Side-chain changes in a nanobody modelled against a Crp/Fnr family regulator

The target was a Crp/Fnr family transcriptional regulator from Bacteroidota, or possibly one domain of it. The site centred on a loop rich in aromatic and charged residues, together with neighbouring strands.

Target sequence: MNEKSNLWFFEEVDLFNVLCPHKTAGLQDKHEFTTYKKNEFIYFADEQAKYIYMIAEGRVKIGHYSDDGKEIVKAILGAGEIFGELALTGEERRADFAQAMDDNTNVCPVSIDEMRGLMADNKELSFKIYKLIGLRIRKLERKVESLVFKDARTRVIEFLKDAAAWKGKKVGFETMIPTKLTHKDIANLTGTSRQTVTTILNELKEANLINFDRRKILIRDLEQLK

Starting nanobody (VHH) binder: QVQLVESGGRLVQTGGSLRLSCAASGDTESILYEGWFRQAPGKEREFVAAITVSTGKTYYADSVAGRFTISRDNAKNTVALQMNSLKPEDTAIYYCAARVEPSGHPPRYYWGQGTQVTVSS

In silico complex, binder last:
């Protein structure tokens, strides 16, 4: 059972092997693996939504530009995660962009027609996709509630706890989050300014609750991070 | 296949203006959008501006918004970047990029060779 995923009851159905057949025998010759360099867009706003993607390697930023041109980051996704899935629920043109955050960001594209065929042939896959979408909706609802009711410090701390739960690695009694996120990235994800994130992270460091550098964040004790 | 050739990079003084141009050739019917990226010495390549072919909508990185303007000449298959109020921080190699959707395949990028822009104090 995967303690880091709300999809734990579907772990017996490996989405990666189903959606990226080039990693398993059978369909690899018919499917192109698409690689992007850092900062290239996998899709851009206003393009027709034709593909759903699974990340094989690297990180992908999902966002859009506000009416005044500022970047709004909705999510940063890593290997094993799916994006572009709103094409299955009726999105005809992308409202958001998807942007590679690392060199050698490798994705497995699946056309909408191909995905619909796979789902028609596999009811367990269909159920897992609907549950994934539902869990993302719940995550969005919690984020809206957090922005309405919580201050910036609480939002940054909850971001750190969520990151630790998802990608954290135990290092002795501490938890290490291997990340390349800048303070600007964290600000975008938590709905505050870069200066505010820097201030909060330094306060947490001075209180000996965390340490950090450009490559990682170390949480001294998850239970004391408040 | 798409080939991109940039032109117009040169030395300019702080506060000056410069216009870059990028000519596209080859399979240009498949281009979804065109844009510019730049890479300063010792830094990673970063997004500058883009314009979509289907709607003409433009996008700018925060660092250049209000100073740079991207435009496209559909008749000549060229895209231009008008750069105003230049700062020393704008010094970089500027790469033209085209995002292309080949038939039956997901979109991919094609890149030009780059043109050097240097902004002196």
């Amino acid at each position: 059972m995967n303690e880091k995923s709300n999809l734990w009851f579907f772990e017996e159905v490996d989405l990666f092997n189903v959606l990226c057949p080039h990693k398993t025998a059978g369909l690899q010759d018919k499917h192109e693996f698409t690689t992007y360099k850092k900062n290239e867009f996998i899709y851009f706003a206003d393009e027709q939504a034709k593909y759903i993607y699974m990340i094989a390697e690297g990180r992908v930023k999902i966002g859009h530009y506000s009416d005044d041109g500022k970047e709004i980051v909705k999510a940063i996704l890593g290997a094993g995660e799916i994006f572009g899935e709103l094409a299955l629920t009726g999105e005809e043109r992308r409202a958001d962009f998807a942007q590679a955050m690392d060199d050698n960001t490798n994705v497995c594209p699946v056309s909408i027609d191909e995905m619909r065929g796979l789902m028609a042939d596999n009811k367990e896959l269909s159920f897992k996709i609907y549950k994934l979408i539902g869990l993302r909706i719940r995550k969005l609802e919690r984020k809206v509630e957090s922005l309405v009711f919580k201050d910036a410090r609480t939002r940054v701390i909850e971001f750190l706890k969520d990151a630790a739960a998802w990608k954290g690695k135990k290092v002795g009694f501490e938890t290490m989050i291997p990340t390349k996120l800048t303070h600007k990235d964290i600000a975008n994800l938590t709905g505050t300014s870069r200066q505010t994130v820097t201030t909060i992270l330094n306060e947490l460091k001075e209180a000996n609750l965390i340490n950090f550098d450009r490559r990682k964040i170390l949480i001294r004790d998850l239970e004391q991070l408040k | 296949q798409v080939q991109l050739v940039e032109s117009g990079g040169r030395l300019v003084q702080t506060g000056g203006s410069l216009r870059l141009s990028c000519a596209a050739s080859g399979d240009t019917e498949s281009i979804l959008y065109e844009g510019w990226f730049r890479q300063a010495p010792g830094k990673e390549r970063e997004f500058v501006a883009a314009i979509t072919v289907s709607t003409g909508k433009t996008y700018y990185a925060d660092s250049v918004a209000g100073r740079f303007t991207i435009s496209r000449d559909n008749a000549k298959n060229t895209v231009a970047l008008q750069m105003n109020s230049l700062k020393p921080e704008d010094t970089a190699i500027y790469y033209c990029a085209a995002r292309v959707e080949p038939s039956g395949h997901p979109p991919r990028y094609y890149w030009g060779q780059g043109t050097q822009v240097t902004v002196s104090s």

All structures and binding outcomes were computed, and none was tested by experiment. Each step changed the baseline, meaning the best binder up to that point.

1. T52M/H105R replaced a CDR2 threonine that grazed target A45 and a CDR3 histidine that grazed target Y51. Under these changes, predicted affinity moved upward, and the variant became the baseline. M52 lay at the edge of target D46 and R93, while the R105 backbone hydrogen-bonded to target Y51. Target D46 lost its bond to binder T55 but gained a salt bridge with binder K57 and a hydrogen bond with binder Y59. Better polar pairing may have helped, although neither change was tested alone.

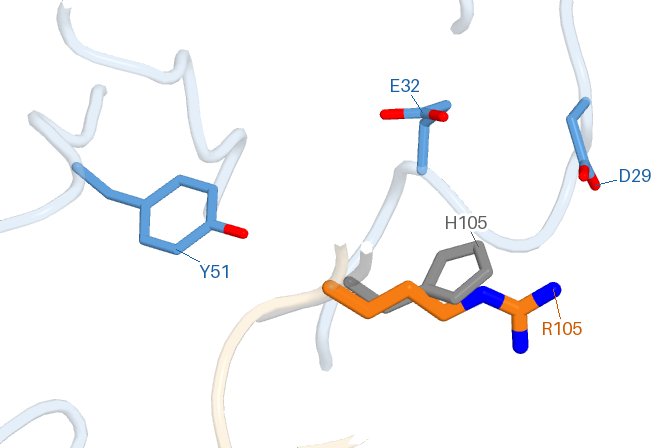
H105R, with the old side chain in gray, the new one in orange, and target D29, E32 and Y51 in blue. Only one of the repeated predictions is pictured each time, with dashes for its possible hydrogen bonds; the description keeps to bonds found in a majority of the models.

2. E101W/R105Y/P106F/P107Y altered CDR3, where E101 paired with target K50, P106 rested on target Y51 and P109, and the R105 and P107 backbones bonded to target Y51 and Y36, respectively. When these changes were made, predicted binding went down sharply, and the baseline stood. The binder could not be placed reliably. Removing a salt bridge and exchanging rigid prolines for bulky aromatics may have disrupted the loop.

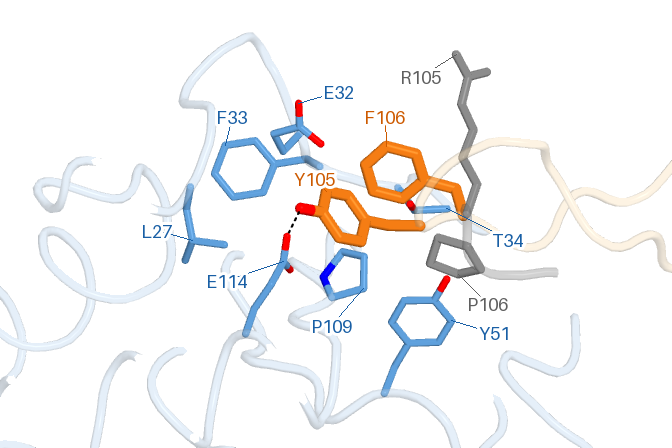
P106F and R105Y near target F33, Y51 and P109.

3. Y33K/P107R removed that same proline and a CDR1 tyrosine that lay against target F44 and E47 and bonded to the target A45 backbone. For this variant, predicted affinity fell far below the baseline, which was kept. No dependable complex emerged. Lysine probably covered target F44 poorly compared with a ring, though the proline change may also have contributed.

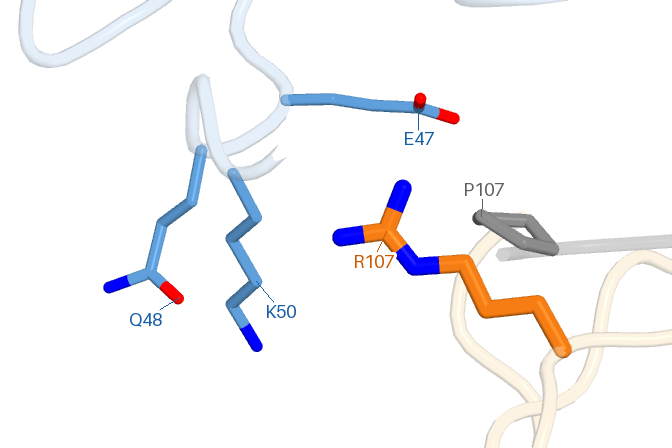
P107R overlaid on the baseline pose, with target E47, Q48 and K50.

4. K57Y/Y59V/R99K/P106I involved both CDR2 and CDR3. K57 and Y59 had engaged target D46, with Y59 also covering target F44 and A45. R99 had paired with target E47 and bonded to the backbone of target F41 and I42, while P106 had met target Y51 and P109. The computed verdict was reduced binding, and the changes were dropped. Y57 reached target A45, V59 met target F44 and Y65, and I106 kept the proline's partners. K99 retained the salt bridge and the bond to target I42. The loss of polar contacts to target D46 was one plausible cost.

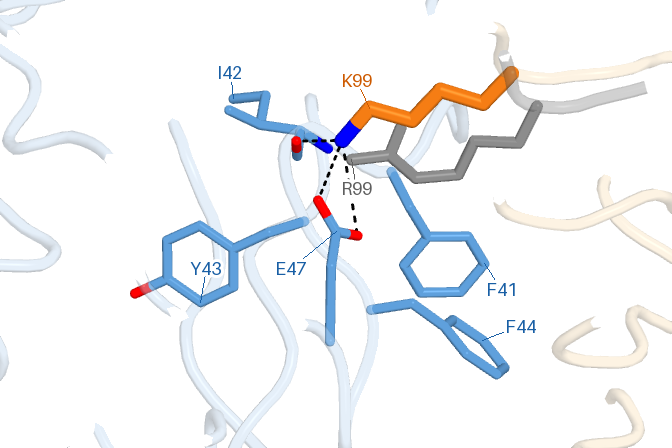
R99K beside target F41, I42 and E47.

5. L32H/Y59I/P106Y/Y109N revisited binder Y59 and P106. It also replaced L32, which brushed target E47, and Y109, which leaned on target E40 and F41 and bonded to the latter's backbone. Under these changes, modelled affinity moved downward, leaving the baseline in place. H32 remained peripheral, I59 met target F44 and Y65, Y106 added target K30 and E114, and N109 engaged target Y36 and E40. These contacts apparently did not offset the losses, which included the ring at binder position 59 and hydrogen bonding to target F41 and D46.

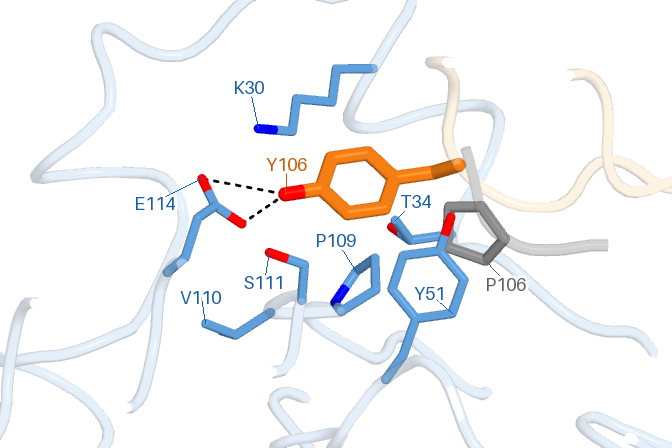
P106Y among target K30, Y51, P109 and E114.

6. Y33W/Y109T exchanged the tyrosine over target F44 and E47 and the tyrosine over target E40 and F41. With these changes made, predicted binding went up, and both were carried forward. W33 covered target F44 and hydrogen-bonded to target E47, whereas T109 had no lasting contact. The backbone of binder G104 gained a bond to target Y51, although the binder's K57 salt bridge and P107 backbone bond disappeared. An indole, offering a broad face and an NH donor, plausibly suited the adjacent phenylalanine and glutamate, but its effect was not isolated.

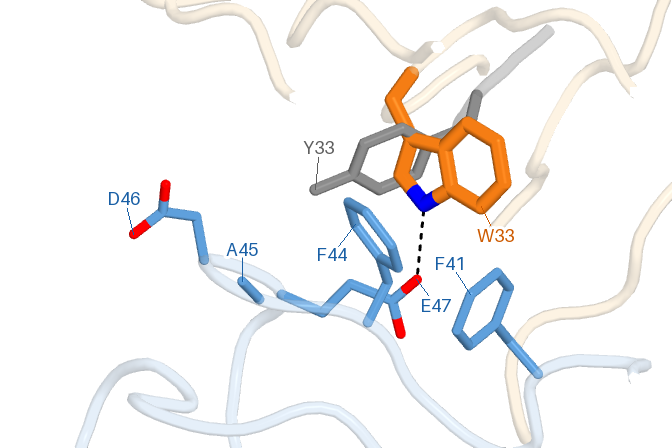
Y33W with target F41, F44 and E47.

7. E34M/R99S replaced a CDR1 glutamate lacking stable target contact and the arginine that engaged target F41, I42 and E47. For this variant, predicted affinity stayed about level, and the baseline was retained. M34 found no steady partner and S99 only skimmed target E47. Binder R108 gained contacts with target T35 and Y36, and binder E44 paired with target K38. Either these compensated, or R99 mattered less than its contacts implied.

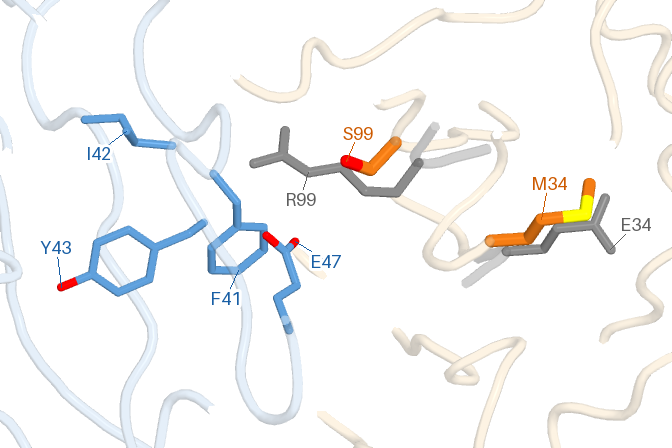
R99S and E34M with target F41, I42, Y43 and E47.

8. E101D/G104A shortened the acid paired with target K50 and replaced the glycine bonded to target Y51. The predicted verdict was essentially unchanged binding, so neither change was adopted. D101 preserved the salt bridge, suggesting that either acid could serve. The backbone bonds from binder positions 104 and 105 to target Y51 vanished at little apparent net cost.

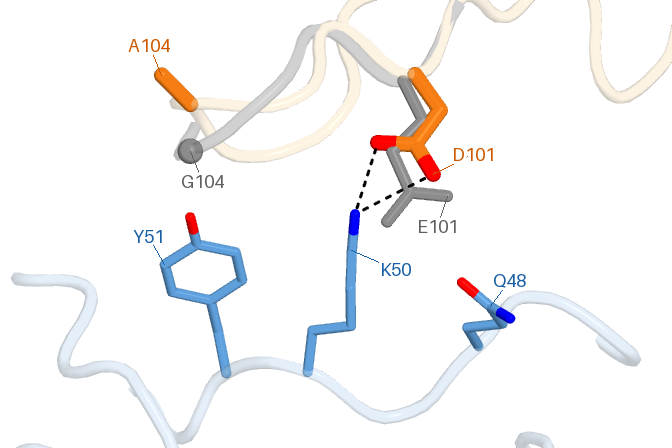
E101D and G104A near target Q48, K50 and Y51.

9. Y59F/P106H altered the tyrosine contacting target F44, A45, D46 and Y65, and the proline against target Y51 and P109. Under this pair, computed affinity hardly moved, and the baseline remained. F59 still covered target F44 and A45 without the hydrogen bond to D46. H106 kept the proline's partners and added hydrogen bonds to target Y51 and Y53. The ring at binder position 59 may therefore have mattered more than its hydroxyl, unless H106 masked a loss.

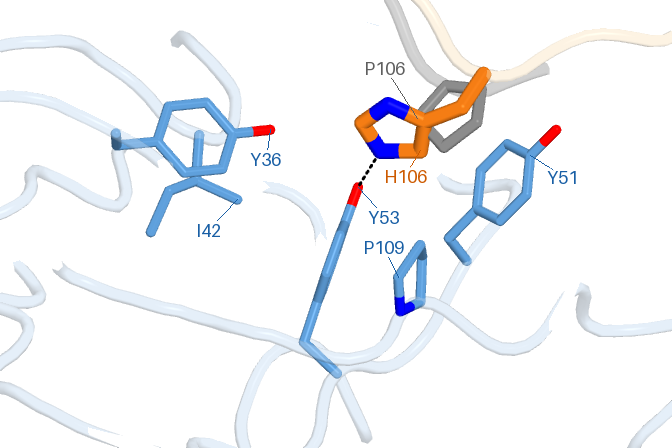
P106H beside target Y51, Y53 and P109.

10. K57P/R99Y replaced a lysine now only marginally touching target D46 and the arginine paired with target E47. When both were changed, predicted binding went down steeply, and the variant was set aside. P57 stayed marginal, while Y99 made extensive contacts with target F41 through F44 and E47. However, the salt bridge was gone, as were the bonds from binder W33 to target E47 and binder G104 to target Y51. The new ring may have disturbed its neighbours, or proline may have strained CDR2.

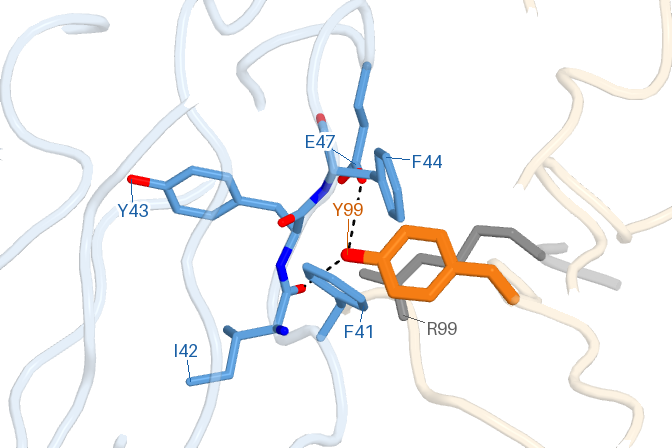
R99Y with target F41, I42, Y43, F44 and E47.

11. M52R/K57R/Y59F/P106S changed the CDR2 residues around target D46 and the proline on target Y51 and P109. For this variant, expected affinity fell greatly relative to the baseline, which stood. Its position on the target was uncertain, so contacts offered no explanation. Because Y59F had been tolerated in step 9, the new arginines or a loosened CDR3 seemed likelier causes.

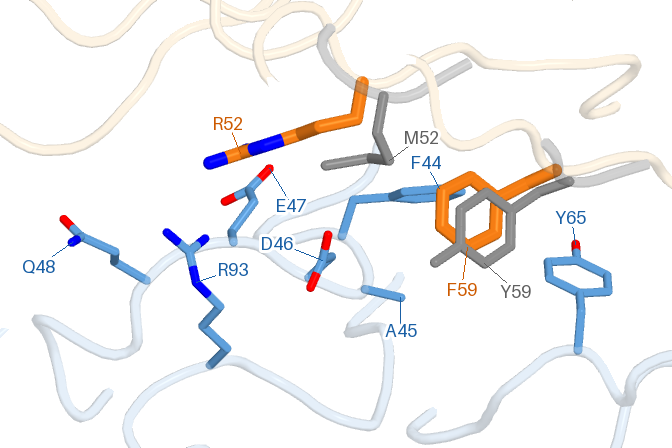
Y59F and M52R near target F44, D46, Y65 and R93.

12. Y59D/E101R/G104L/R105I replaced the ring over target F44 and A45, the partner of target K50, and the residues whose backbones bonded to target Y51. The modelled verdict was greatly reduced binding, and nothing was carried forward. No trustworthy arrangement was found. Charge repulsion was a reasonable suspect, since the baseline geometry would put D59 near target D46 and R101 near target K50.

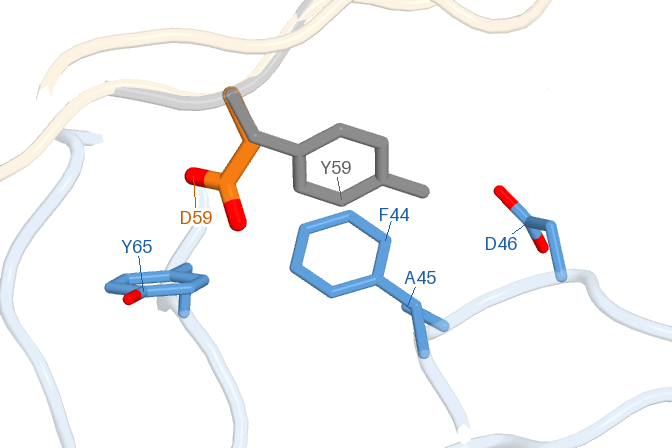
Y59D overlaid on the baseline pose, with target F44, A45, D46 and Y65.

13. M52L/R99Y exchanged the methionine resting on target D46 and the arginine spanning target F41, I42 and E47. Under these changes, predicted affinity moved far downward, and the baseline held. L52 contacted target F44 and D46, while Y99 bonded to the target I42 backbone and lay against target E47. The salt bridge and the bonds from binder W33 and G104 were lost as in step 10, implicating the shared tyrosine without proving it responsible.

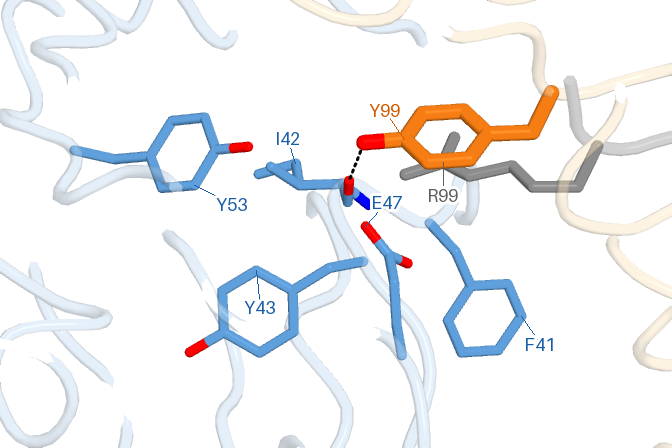
R99Y with target F41, I42, E47 and Y53.

14. W33Y/M52R/R105V/P106M altered the binder's contacts with target F44 and E47 (W33), D46 (M52), Y51 (R105 and P106) and P109 (P106). Once these changes were made, computed binding went down markedly, and they were discarded. The complex could not be modelled with confidence. Undoing Y33W may have contributed, and M52R had also featured in step 11, but the causes could not be separated.

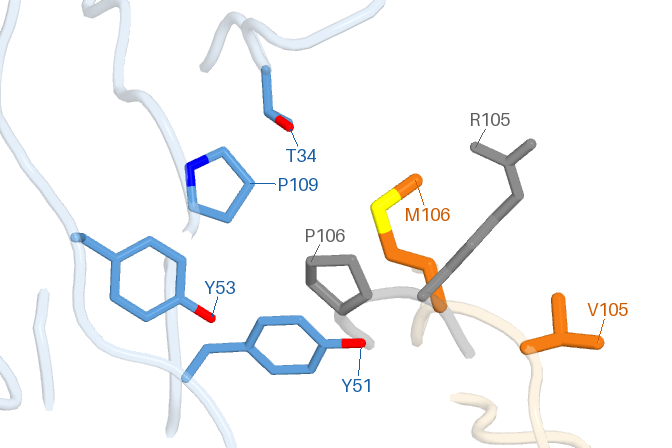
P106M and R105V overlaid on the baseline pose, with target T34, Y51, Y53 and P109.

15. L32I/E34M/G56D/P102L replaced a leucine lying against target E47 and three residues with no persistent target contact. For this variant, predicted affinity rose, and it became the baseline. I32 only brushed target E47, and the other new residues still lacked steady partners. Binder E44 gained a salt bridge with target K38, but that had also happened in steps 7 and 10. The contacts did not explain the gain, which may have reflected loop conformation.

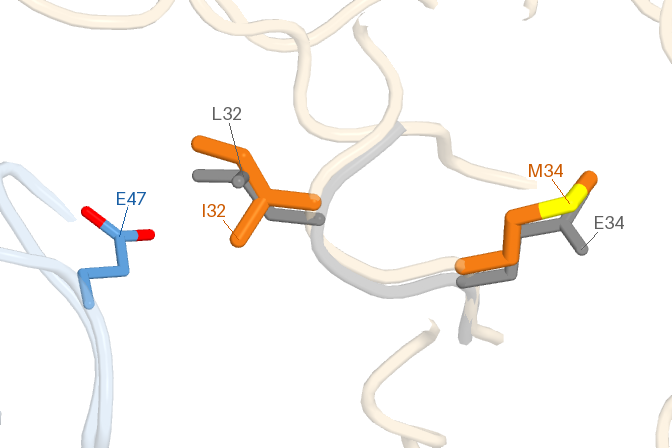
L32I and E34M with target E47.

The best design combined steps 1, 6 and 15, carrying L32I/Y33W/E34M/T52M/G56D/P102L/H105R/Y109T. Its interface was confidently modelled, and its predicted binding was far better than that of the starting binder.

Final sequence: QVQLVESGGRLVQTGGSLRLSCAASGDTESIIWMGWFRQAPGKEREFVAAIMVSTDKTYYADSVAGRFTISRDNAKNTVALQMNSLKPEDTAIYYCAARVELSGRPPRTYWGQGTQVTVSS

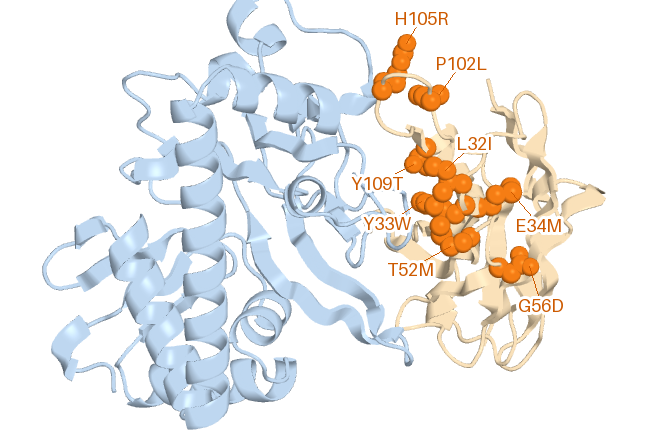
The final complex, with the target in pale blue, the binder in pale orange and side chains differing from the start as orange spheres.

Overall, the predictions favored aromatic cover for target F41 and F44, supplied by binder W33, F37, F47 and Y59. Tryptophan at binder position 33 also offered a hydrogen bond to target E47, and position 59 appeared to accept tyrosine or phenylalanine. Around this core, the favored binder placed acids at positions 44 and 101 opposite target K38 and K50, M52 against target D46, and R105 and P106 against target F33 and Y51. Binder R99 paired with target E47, although variants with serine there, or histidine at 106, held level. The predictions disfavored binders carrying tyrosine at 99, arginine at 52, non-aromatic residues at 33 or 59, no acid at 101, or bulky replacements for P107. Every step combined changes, so these single-position preferences remained inferences.